A helical protein surface that mixes charged side chains with oily ones poses an awkward chemical problem: a binder gains by covering the oily patches, yet pays for every polar group it strips of water without supplying a partner. Our target, a TIGR02444 family protein from Gallaecimonas, presented such a surface, and our binder was a nanobody of 118 residues. All the structures and binding effects here were computed, and none was measured.

The target sequence was: MSETFWDYCLLVYPQWEKQLLAWQQSHELDLNLYLLAAWLDEEELYLEQATWLALLSESRRIQAQWLAPYRALRHSLKGEVSQERYQELKAMELRLEREAQRQYQALVGRDPSAQDYPQNKAAGPKNLPRLKALYQLP

The nanobody began as: EVQLVESGGGLVQPGRSLTLSCAASGFTFSDAGMGWYRQAPGKQRELVAAITAPGGYLADSVKGRFTISRDNAKNSIYLQMNSLRPEDTALYYCAAWQLQLDDLWTYWGQGTQVTVSS

Computed backbone of the complex, before any changes:
Amino acid sequence: MSETFWDYCLLVYPQWEKQLLAWQQSHELDLNLYLLAAWLDEEELYLEQATWLALLSESRRIQAQWLAPYRALRHSLKGEVSQERYQELKAMELRLEREAQRQYQALVGRDPSAQDYPQNKAAGPKNLPRLKALYQLP
Amino acid sequence: EVQLVESGGGLVQPGRSLTLSCAASGFTFSDAGMGWYRQAPGKQRELVAAITAPGGYLADSVKGRFTISRDNAKNSIYLQMNSLRPEDTALYYCAAWQLQLDDLWTYWGQGTQVTVSS
Repeated sequence: MSETFWDYCLLVYPQWEKQLLAWQQSHELDLNLYLLAAWLDEEELYLEQATWLALLSESRRIQAQWLAPYRALRHSLKGEVSQERYQELKAMELRLEREAQRQYQALVGRDPSAQDYPQNKAAGPKNLPRLKALYQLP
Repeated sequence: EVQLVESGGGLVQPGRSLTLSCAASGFTFSDAGMGWYRQAPGKQRELVAAITAPGGYLADSVKGRFTISRDNAKNSIYLQMNSLRPEDTALYYCAAWQLQLDDLWTYWGQGTQVTVSS
């Protein structure tokens, strides 16, 4: 599990939050994938397009099967349970988001180009522009 | 219950230094981002510095003059402010955040005033 990725997210997310939440609502952007793509570009690592397509497919599965239902439940309980119970629900959601990141990183680990091969120089667009194109973001 | 307690603000002359401290409790210290925001009169609150376990960020306006640091044993962060300018005058807030991608949850301290004036 990469603590440097999690720390990167904690450093950049407050600066990007407004835009990222807008794209989540308008284009169903998985913010974890956006942050992963941005981090990989900072690390000068390149994922093949097939790997990004697999990540998108896994993201849709995870969002539909457990993250979106859990968030809906948590939001419905705001004001219905004690503040202590609500904080526990938020802490569990954070653990679920970290689990999703762990599963995405497992797919990244199966891509040989993510291991920083010295002779492999990507001439085309980096990860983040390619992910944005998959979501049809401006 | 999350608590952030700032200290170290005050009135200082330009060119002098201050150290702000923030003691944190009520959350897992290693899992959170922490940092300092400031808000001058009539301006929007802005991020000045952020720190996580291995990494840090400083806004361009304070690079070379401010340093952020972390003491895990005391659950505290510090903002060392050197070469203070009148433009640094603001209410400084300690903040802590956890990555909640659909609902940002930032905890705020009460703020400590820094005034840089002749």

In each round, a script made substitutions in the best binder so far, which I'll call the incumbent. The starting design had no reliably predicted position on the target.

Round one made G33V in CDR1 and P54R in CDR2, where neither old residue had contacts we could trust. Once these were introduced, the nanobody became a weaker predicted binder, and the start remained the incumbent. The variant could not be placed reliably either, so no contact explained the loss.

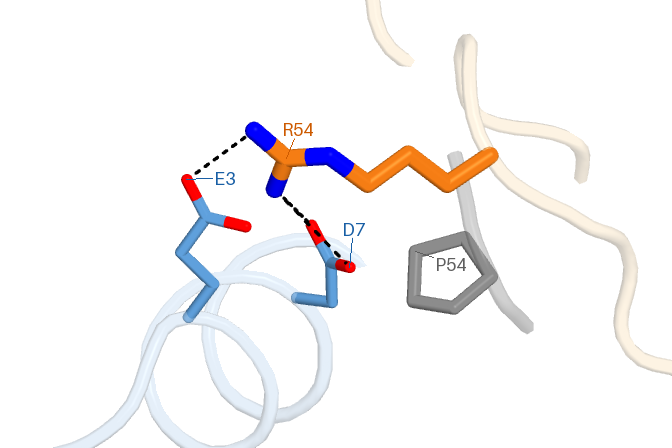
P54R is shown by target Glu3 and Asp7, with the old side chain gray, the new one orange and target residues blue. Only one of the repeated predictions is pictured each time, with dashes for its possible hydrogen bonds; some don't hold up in repeat predictions, and the text doesn't count them.

Round two paired G33E with D102A in CDR3, again with no known partners for the old residues. The binder bearing them was predicted to engage the target less tightly than the incumbent. It had gained a carboxylate in one loop and shed one in another, but its placement was too uncertain to say which mattered.

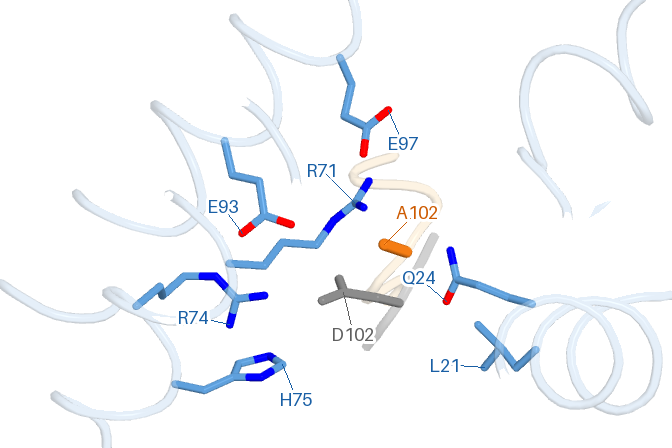
D102A is shown with target residues including Arg71, Arg74 and Glu93.

Round three put larger side chains at three small residues of undefined contact: A32V, G33K and G55F. Set against the incumbent, the variant's computed binding was inferior, and its position was still unresolved. Three replacements for binder Gly33 had now accompanied losses, though none had been tested alone.

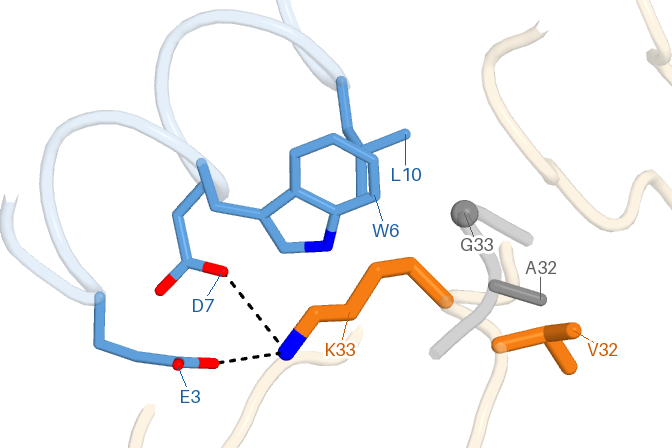
G33K and A32V are shown by target Glu3, Trp6, Asp7 and Leu10.

Round four made L101S and T106R in CDR3, whose original contacts were likewise unknown. For predicted binding, the pair was beneficial, and both were carried forward.

Now we had an interface to read. Binder Ser101 hydrogen-bonded to target Arg71 and Glu97 and made a backbone hydrogen bond with target Gln24, while binder Arg106 formed a salt bridge with target Glu17. A small hydroxyl plausibly suited that polar cluster better than leucine, but the new charge pair could equally have driven the gain.

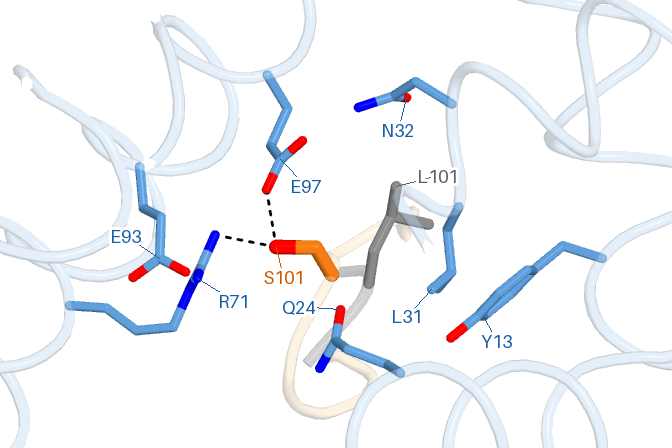
L101S is shown among target residues including Gln24, Arg71 and Glu97.

Round five tried D31F and L104M. Binder Asp31 had only grazed target Leu10 and Arg98, and binder Leu104 had rested on target Tyr13. Checked in silico, the pair looked like a wash, and the incumbent stayed. The new phenylalanine made only glancing contacts, while the methionine lay against target Tyr13 and Glu17. Binder Gln100 lost its backbone hydrogen bond with that tyrosine, perhaps cancelling any benefit from the extra packing.

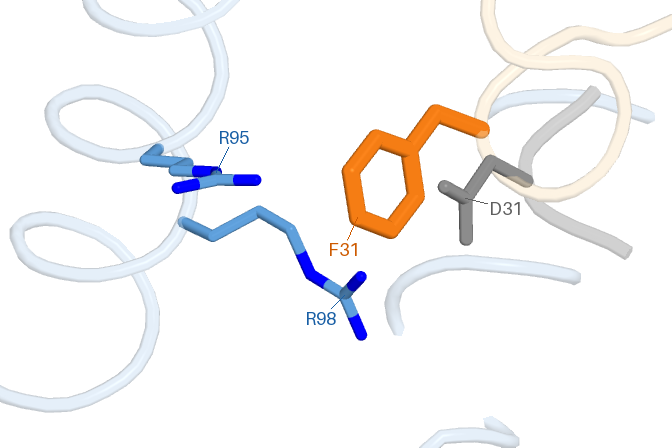
D31F is shown beside target Arg95 and Arg98.

Round six combined G55R with L104D. Binder Gly55 had brushed target Leu11, and binder Leu104 still lay on target Tyr13. With these introduced, the nanobody became a tighter predicted binder and took over as incumbent.

Binder Arg55 now packed against target Leu11. Binder Asp104 occupied a different neighbourhood from the leucine, making salt bridges with target Arg74 and Lys78, a hydrogen bond with Tyr86 and a backbone hydrogen bond with Lys90. Binder Asp102 also no longer sat near the like charge of target Glu93. CDR3 had apparently shifted toward better charge partners, although the arginine may have shared the credit.

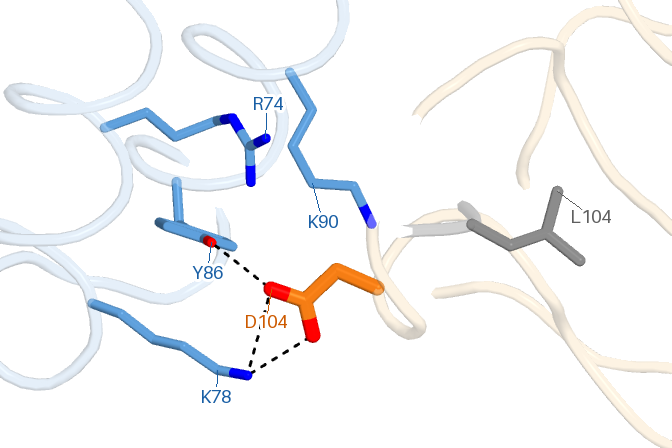
L104D is shown with target Arg74, Lys78, Tyr86 and Lys90, the old binder laid onto the new pose.

Round seven rewrote CDR1 with S30T, D31G and G33N. Binder Asp31 had packed against target Leu94 and formed a salt bridge with Arg98, while binder Ser30 and Gly33 had just reached target Arg98 and Leu10, respectively. The binder bearing all three was predicted to engage far less tightly than the incumbent. It no longer had a dependable position on the target. Losing the salt bridge or crowding the glycine's space could each have contributed.

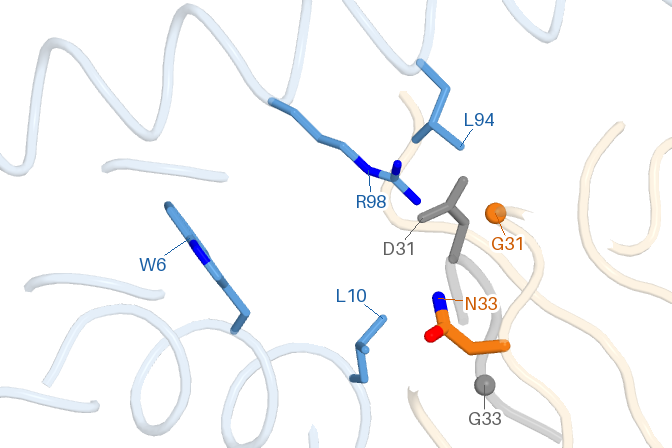
D31G and G33N are shown with target Trp6, Leu10, Leu94 and Arg98.

Round eight brought G33I, W97P and S101T. Binder Trp97 had hydrogen-bonded to the backbone of target Leu10 and leaned on target Pro14. The glycine had lightly touched target Leu10, and the serine, in this incumbent, only skimmed target Leu21, Gln24 and Arg71. Against the incumbent, the variant's modelled binding was far inferior, and its placement became uncertain. Proline offers neither tryptophan's broad ring nor a hydrogen-bond donor, which made it a reasonable suspect, but this was also another loss involving binder Gly33.

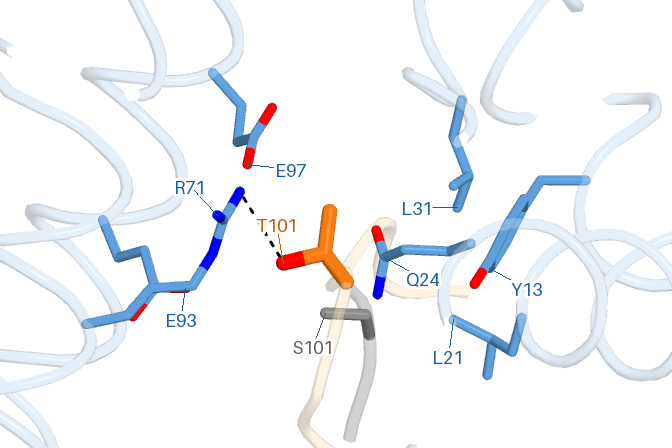
S101T is shown among target residues including Leu21, Gln24 and Arg71.

Round nine made a single substitution, W105Q, where the binder's tryptophan had covered target Lys90 and Glu93. For predicted binding it was neutral, and it was not kept. The glutamine still packed against target Lys90, and binder Gln100 picked up packing and a hydrogen bond with target Glu93. The large ring seemed dispensable in this setting, perhaps because another residue took over part of its job.

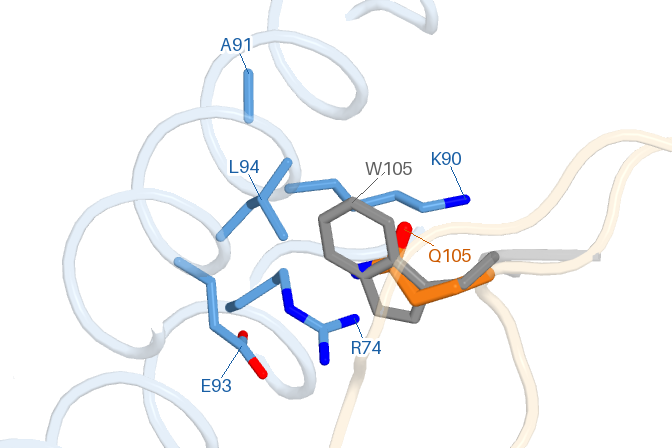
W105Q is shown with target residues including Lys90 and Glu93.

Round ten replaced two arginines through R55V and R106Y. The first had lain against target Leu11, and the second had paired with target Glu17. Checked in silico, this looked like a downgrade. The valine kept the contact with target Leu11, the new tyrosine spread over target Tyr13, Pro14 and Glu17, and binder Tyr107 gained a hydrogen bond to target Gln87. Those additions apparently could not repay the loss of the arginines and the salt bridge, so touching more of the target was no guarantee of improvement.

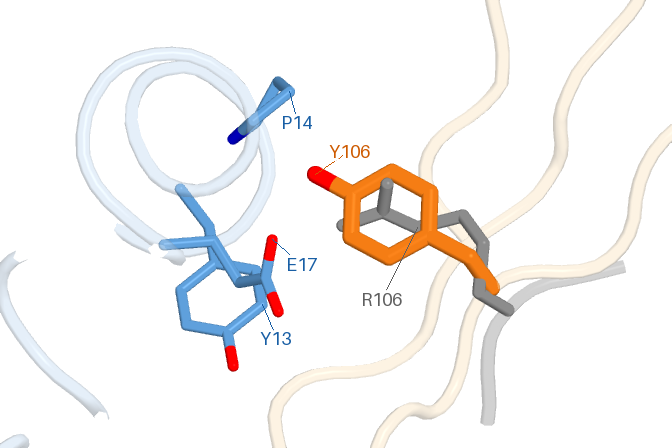
R106Y is shown beside target Tyr13, Pro14 and Glu17.

Round eleven made L99Y, Q100N and D104L. Binder Leu99 had sat among target Trp6, Cys9, Tyr13 and Leu35, and binder Gln100 had made a backbone hydrogen bond with target Tyr13. Binder Asp104 had held its network with target Arg74, Lys78, Tyr86 and Lys90. Once all three were in place, the nanobody became a tighter predicted binder, and this was the new incumbent.

Binder Tyr99 kept the leucine's partners, added target Leu10, Asn32 and Glu97, and hydrogen-bonded to that asparagine. Binder Asn100 hydrogen-bonded to target Arg71 and Glu93, and the restored Leu104 settled on target Tyr13 and Pro14. Elsewhere, binder Arg55 gained a salt bridge to target Glu42, and binder Ser101 regained its hydrogen bond to target Glu97.

Tyrosine plausibly suited an oily pocket with one polar partner in its wall. Together, the substitutions outweighed the loss of the aspartate's whole network and of a salt bridge between binder Asp102 and target Arg74.

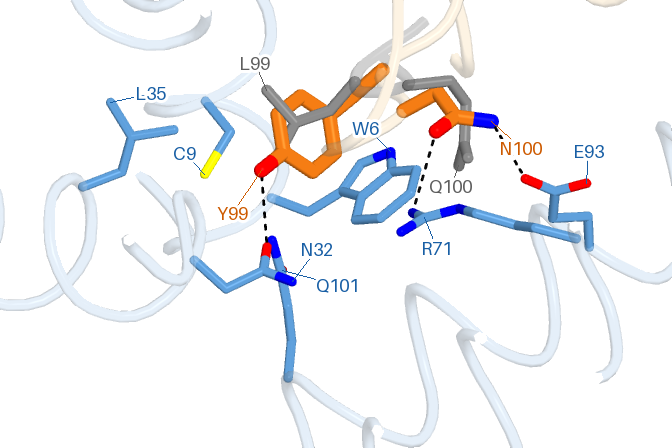
L99Y and Q100N are shown with target residues including Trp6, Asn32, Arg71 and Glu93.

Round twelve tried G56Q, Y99E and S101Q. Binder Gly56 had grazed target Leu11, Tyr99 had filled the pocket just described, and Ser101 had hydrogen-bonded with target Gln24, Arg71 and Glu97. The resulting binder was expected to engage far less tightly than the incumbent.

The glutamate packed only against target Tyr13, both glutamines made marginal contact, and binder Pro54 and Arg55 let go of target Glu3. New salt bridges from binder Asp102 and Asp103 to target Arg74 did not rescue it. Burying a carboxylate in that pocket was probably too costly, and glutamine may have been too long for the serine's niche.

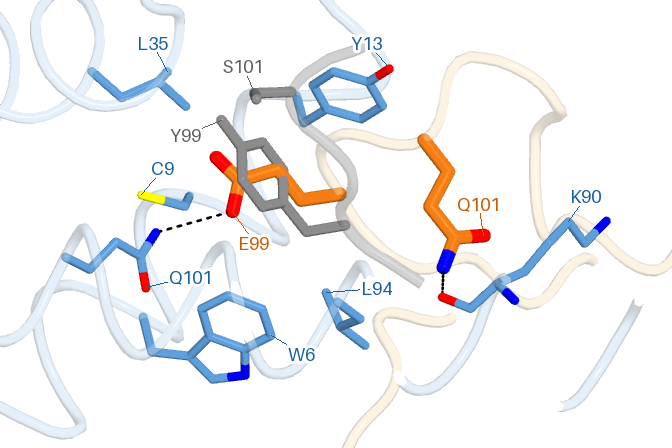
Y99E and S101Q are shown with target residues including Trp6, Cys9, Tyr13 and Leu35.

Round thirteen introduced L104N and R106N. The binder's leucine had covered target Tyr13 and Pro14, and its arginine had bridged to target Glu17. Compared with the incumbent, the variant's predicted binding proved far inferior. Both asparagines merely brushed target Glu17, and binder Tyr99 lost its packing against target Leu10 and Glu97, although new polar contacts formed elsewhere. Short, neutral amides apparently replaced neither the oily contact nor the charge, and the loop's seating seemed to suffer.

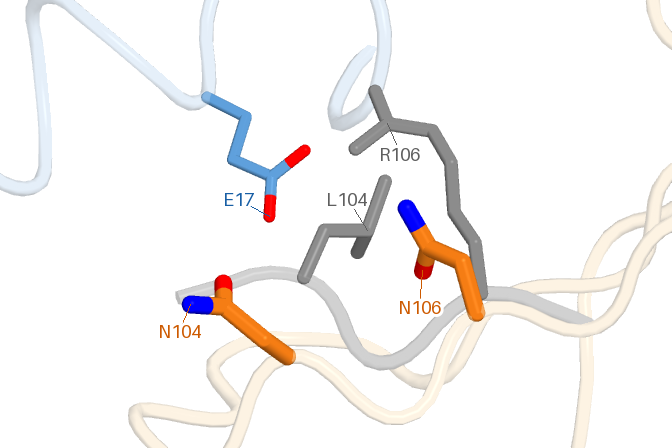
L104N and R106N are shown by target Glu17, the old binder laid onto the new pose.

Round fourteen tested D102S alone. Binder Asp102 had packed against target Arg71 while lying close to target Glu93. For computed binding, the substitution was beneficial, and it was carried forward. The serine kept the contact with target Arg71 without setting one negative charge beside another. Here the credit belonged to one substitution, and relief of repulsion was the likely reason. Alanine at this position had accompanied a loss in round two, but alongside G33E and in a design with no settled interface.

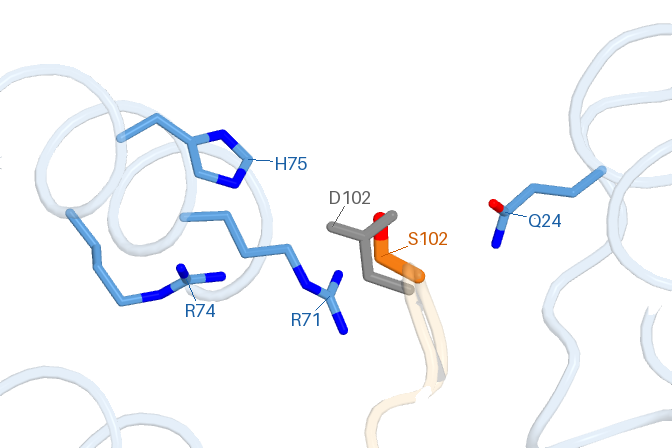
D102S is shown with target Gln24, Arg71, Arg74 and His75.

Round fifteen combined L104D with W105Y. Binder Leu104 had rested on target Tyr13 and Pro14, and binder Trp105 on target Arg74, Lys90 and Glu93. In silico, the pair looked like a step down. The tyrosine packed against target Lys90 and Leu94, while the aspartate landed near the like charge of target Glu17. In round six, the same substitution had found positive partners. Its value probably depended on how the rest of CDR3 sat, though the ring exchange may also have cost something.

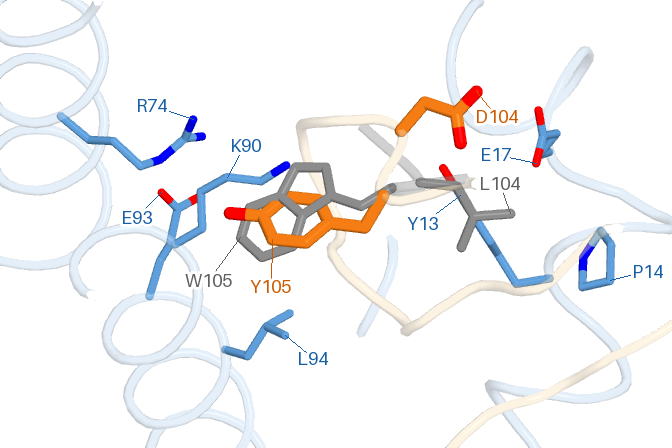
W105Y and L104D are shown with target residues including Tyr13, Glu17, Lys90 and Leu94.

Round sixteen made D31Y, Y99I and S101G. In the binder, Asp31 had paired with target Arg98, Tyr99 had occupied its pocket and bonded to target Asn32, and Ser101 had linked target Gln24, Arg71 and Glu97. Once these were introduced, the nanobody became a far weaker predicted binder.

The new tyrosine packed against target Arg98 without a charge to offer it. The isoleucine reached only target Cys9, Leu10 and Tyr13, the glycine kept just faint contacts, and binder Pro54 and Arg55 again lost target Glu3. Each substitution removed a polar interaction, so all three may have contributed.

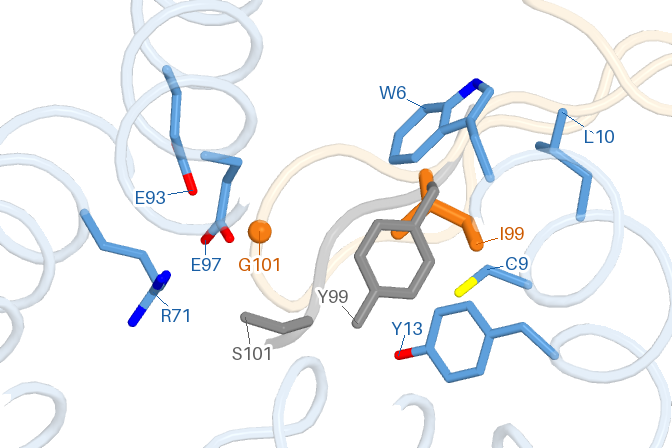
Y99I and S101G are shown with target residues including Cys9, Tyr13, Arg71 and Glu97.

The best design was therefore the incumbent from round fourteen, whose predicted binding was far better than the start's and whose interface was modelled with confidence. It carried G55R, L99Y, Q100N, L101S, D102S and T106R, with position 104 back at leucine.

Its sequence was: EVQLVESGGGLVQPGRSLTLSCAASGFTFSDAGMGWYRQAPGKQRELVAAITAPRGYLADSVKGRFTISRDNAKNSIYLQMNSLRPEDTALYYCAAWQYNSSDLWRYWGQGTQVTVSS

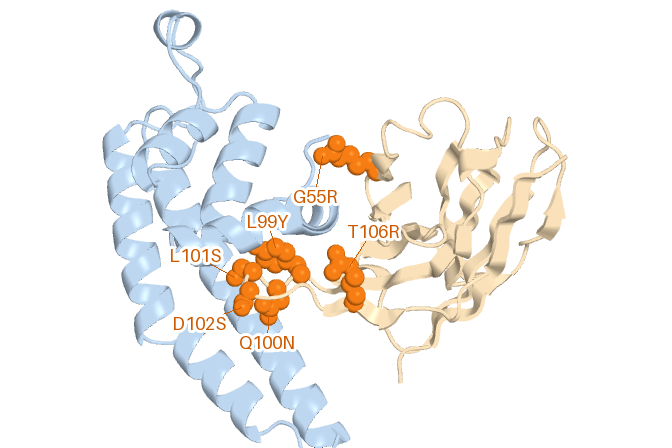
The whole final complex is shown with the target pale blue, the binder pale orange and the side chains that differ from the start as orange spheres.

So what did this target want? The predictions favored a CDR3 with tyrosine at 99, filling the pocket of target Trp6, Cys9, Leu10, Tyr13 and Leu35 and bonding to Asn32. They favored small, neutral, polar residues next, binder Asn100, Ser101 and Ser102, facing the mixed charges of target Arg71, Glu93 and Glu97. In that arrangement, binder Trp97 and Leu104 covered the patch around target Tyr13 and Pro14, while position 105 had tolerated glutamine in an earlier incumbent. Around this core they favored matched charges: binder Asp31 with target Arg98, binder Arg55 with target Glu3 and Glu42, and binder Arg106 with target Glu17.

Most of these preferences came from grouped substitutions, and only D102S improved the prediction on its own. With that caution, the predictions argued against enlarging binder Gly33, putting proline at 97, charging or shrinking the residue at 99, or giving up the arginine at 106. They also favored keeping acids away from positions 102 and 104 when the loop held them beside the target's own.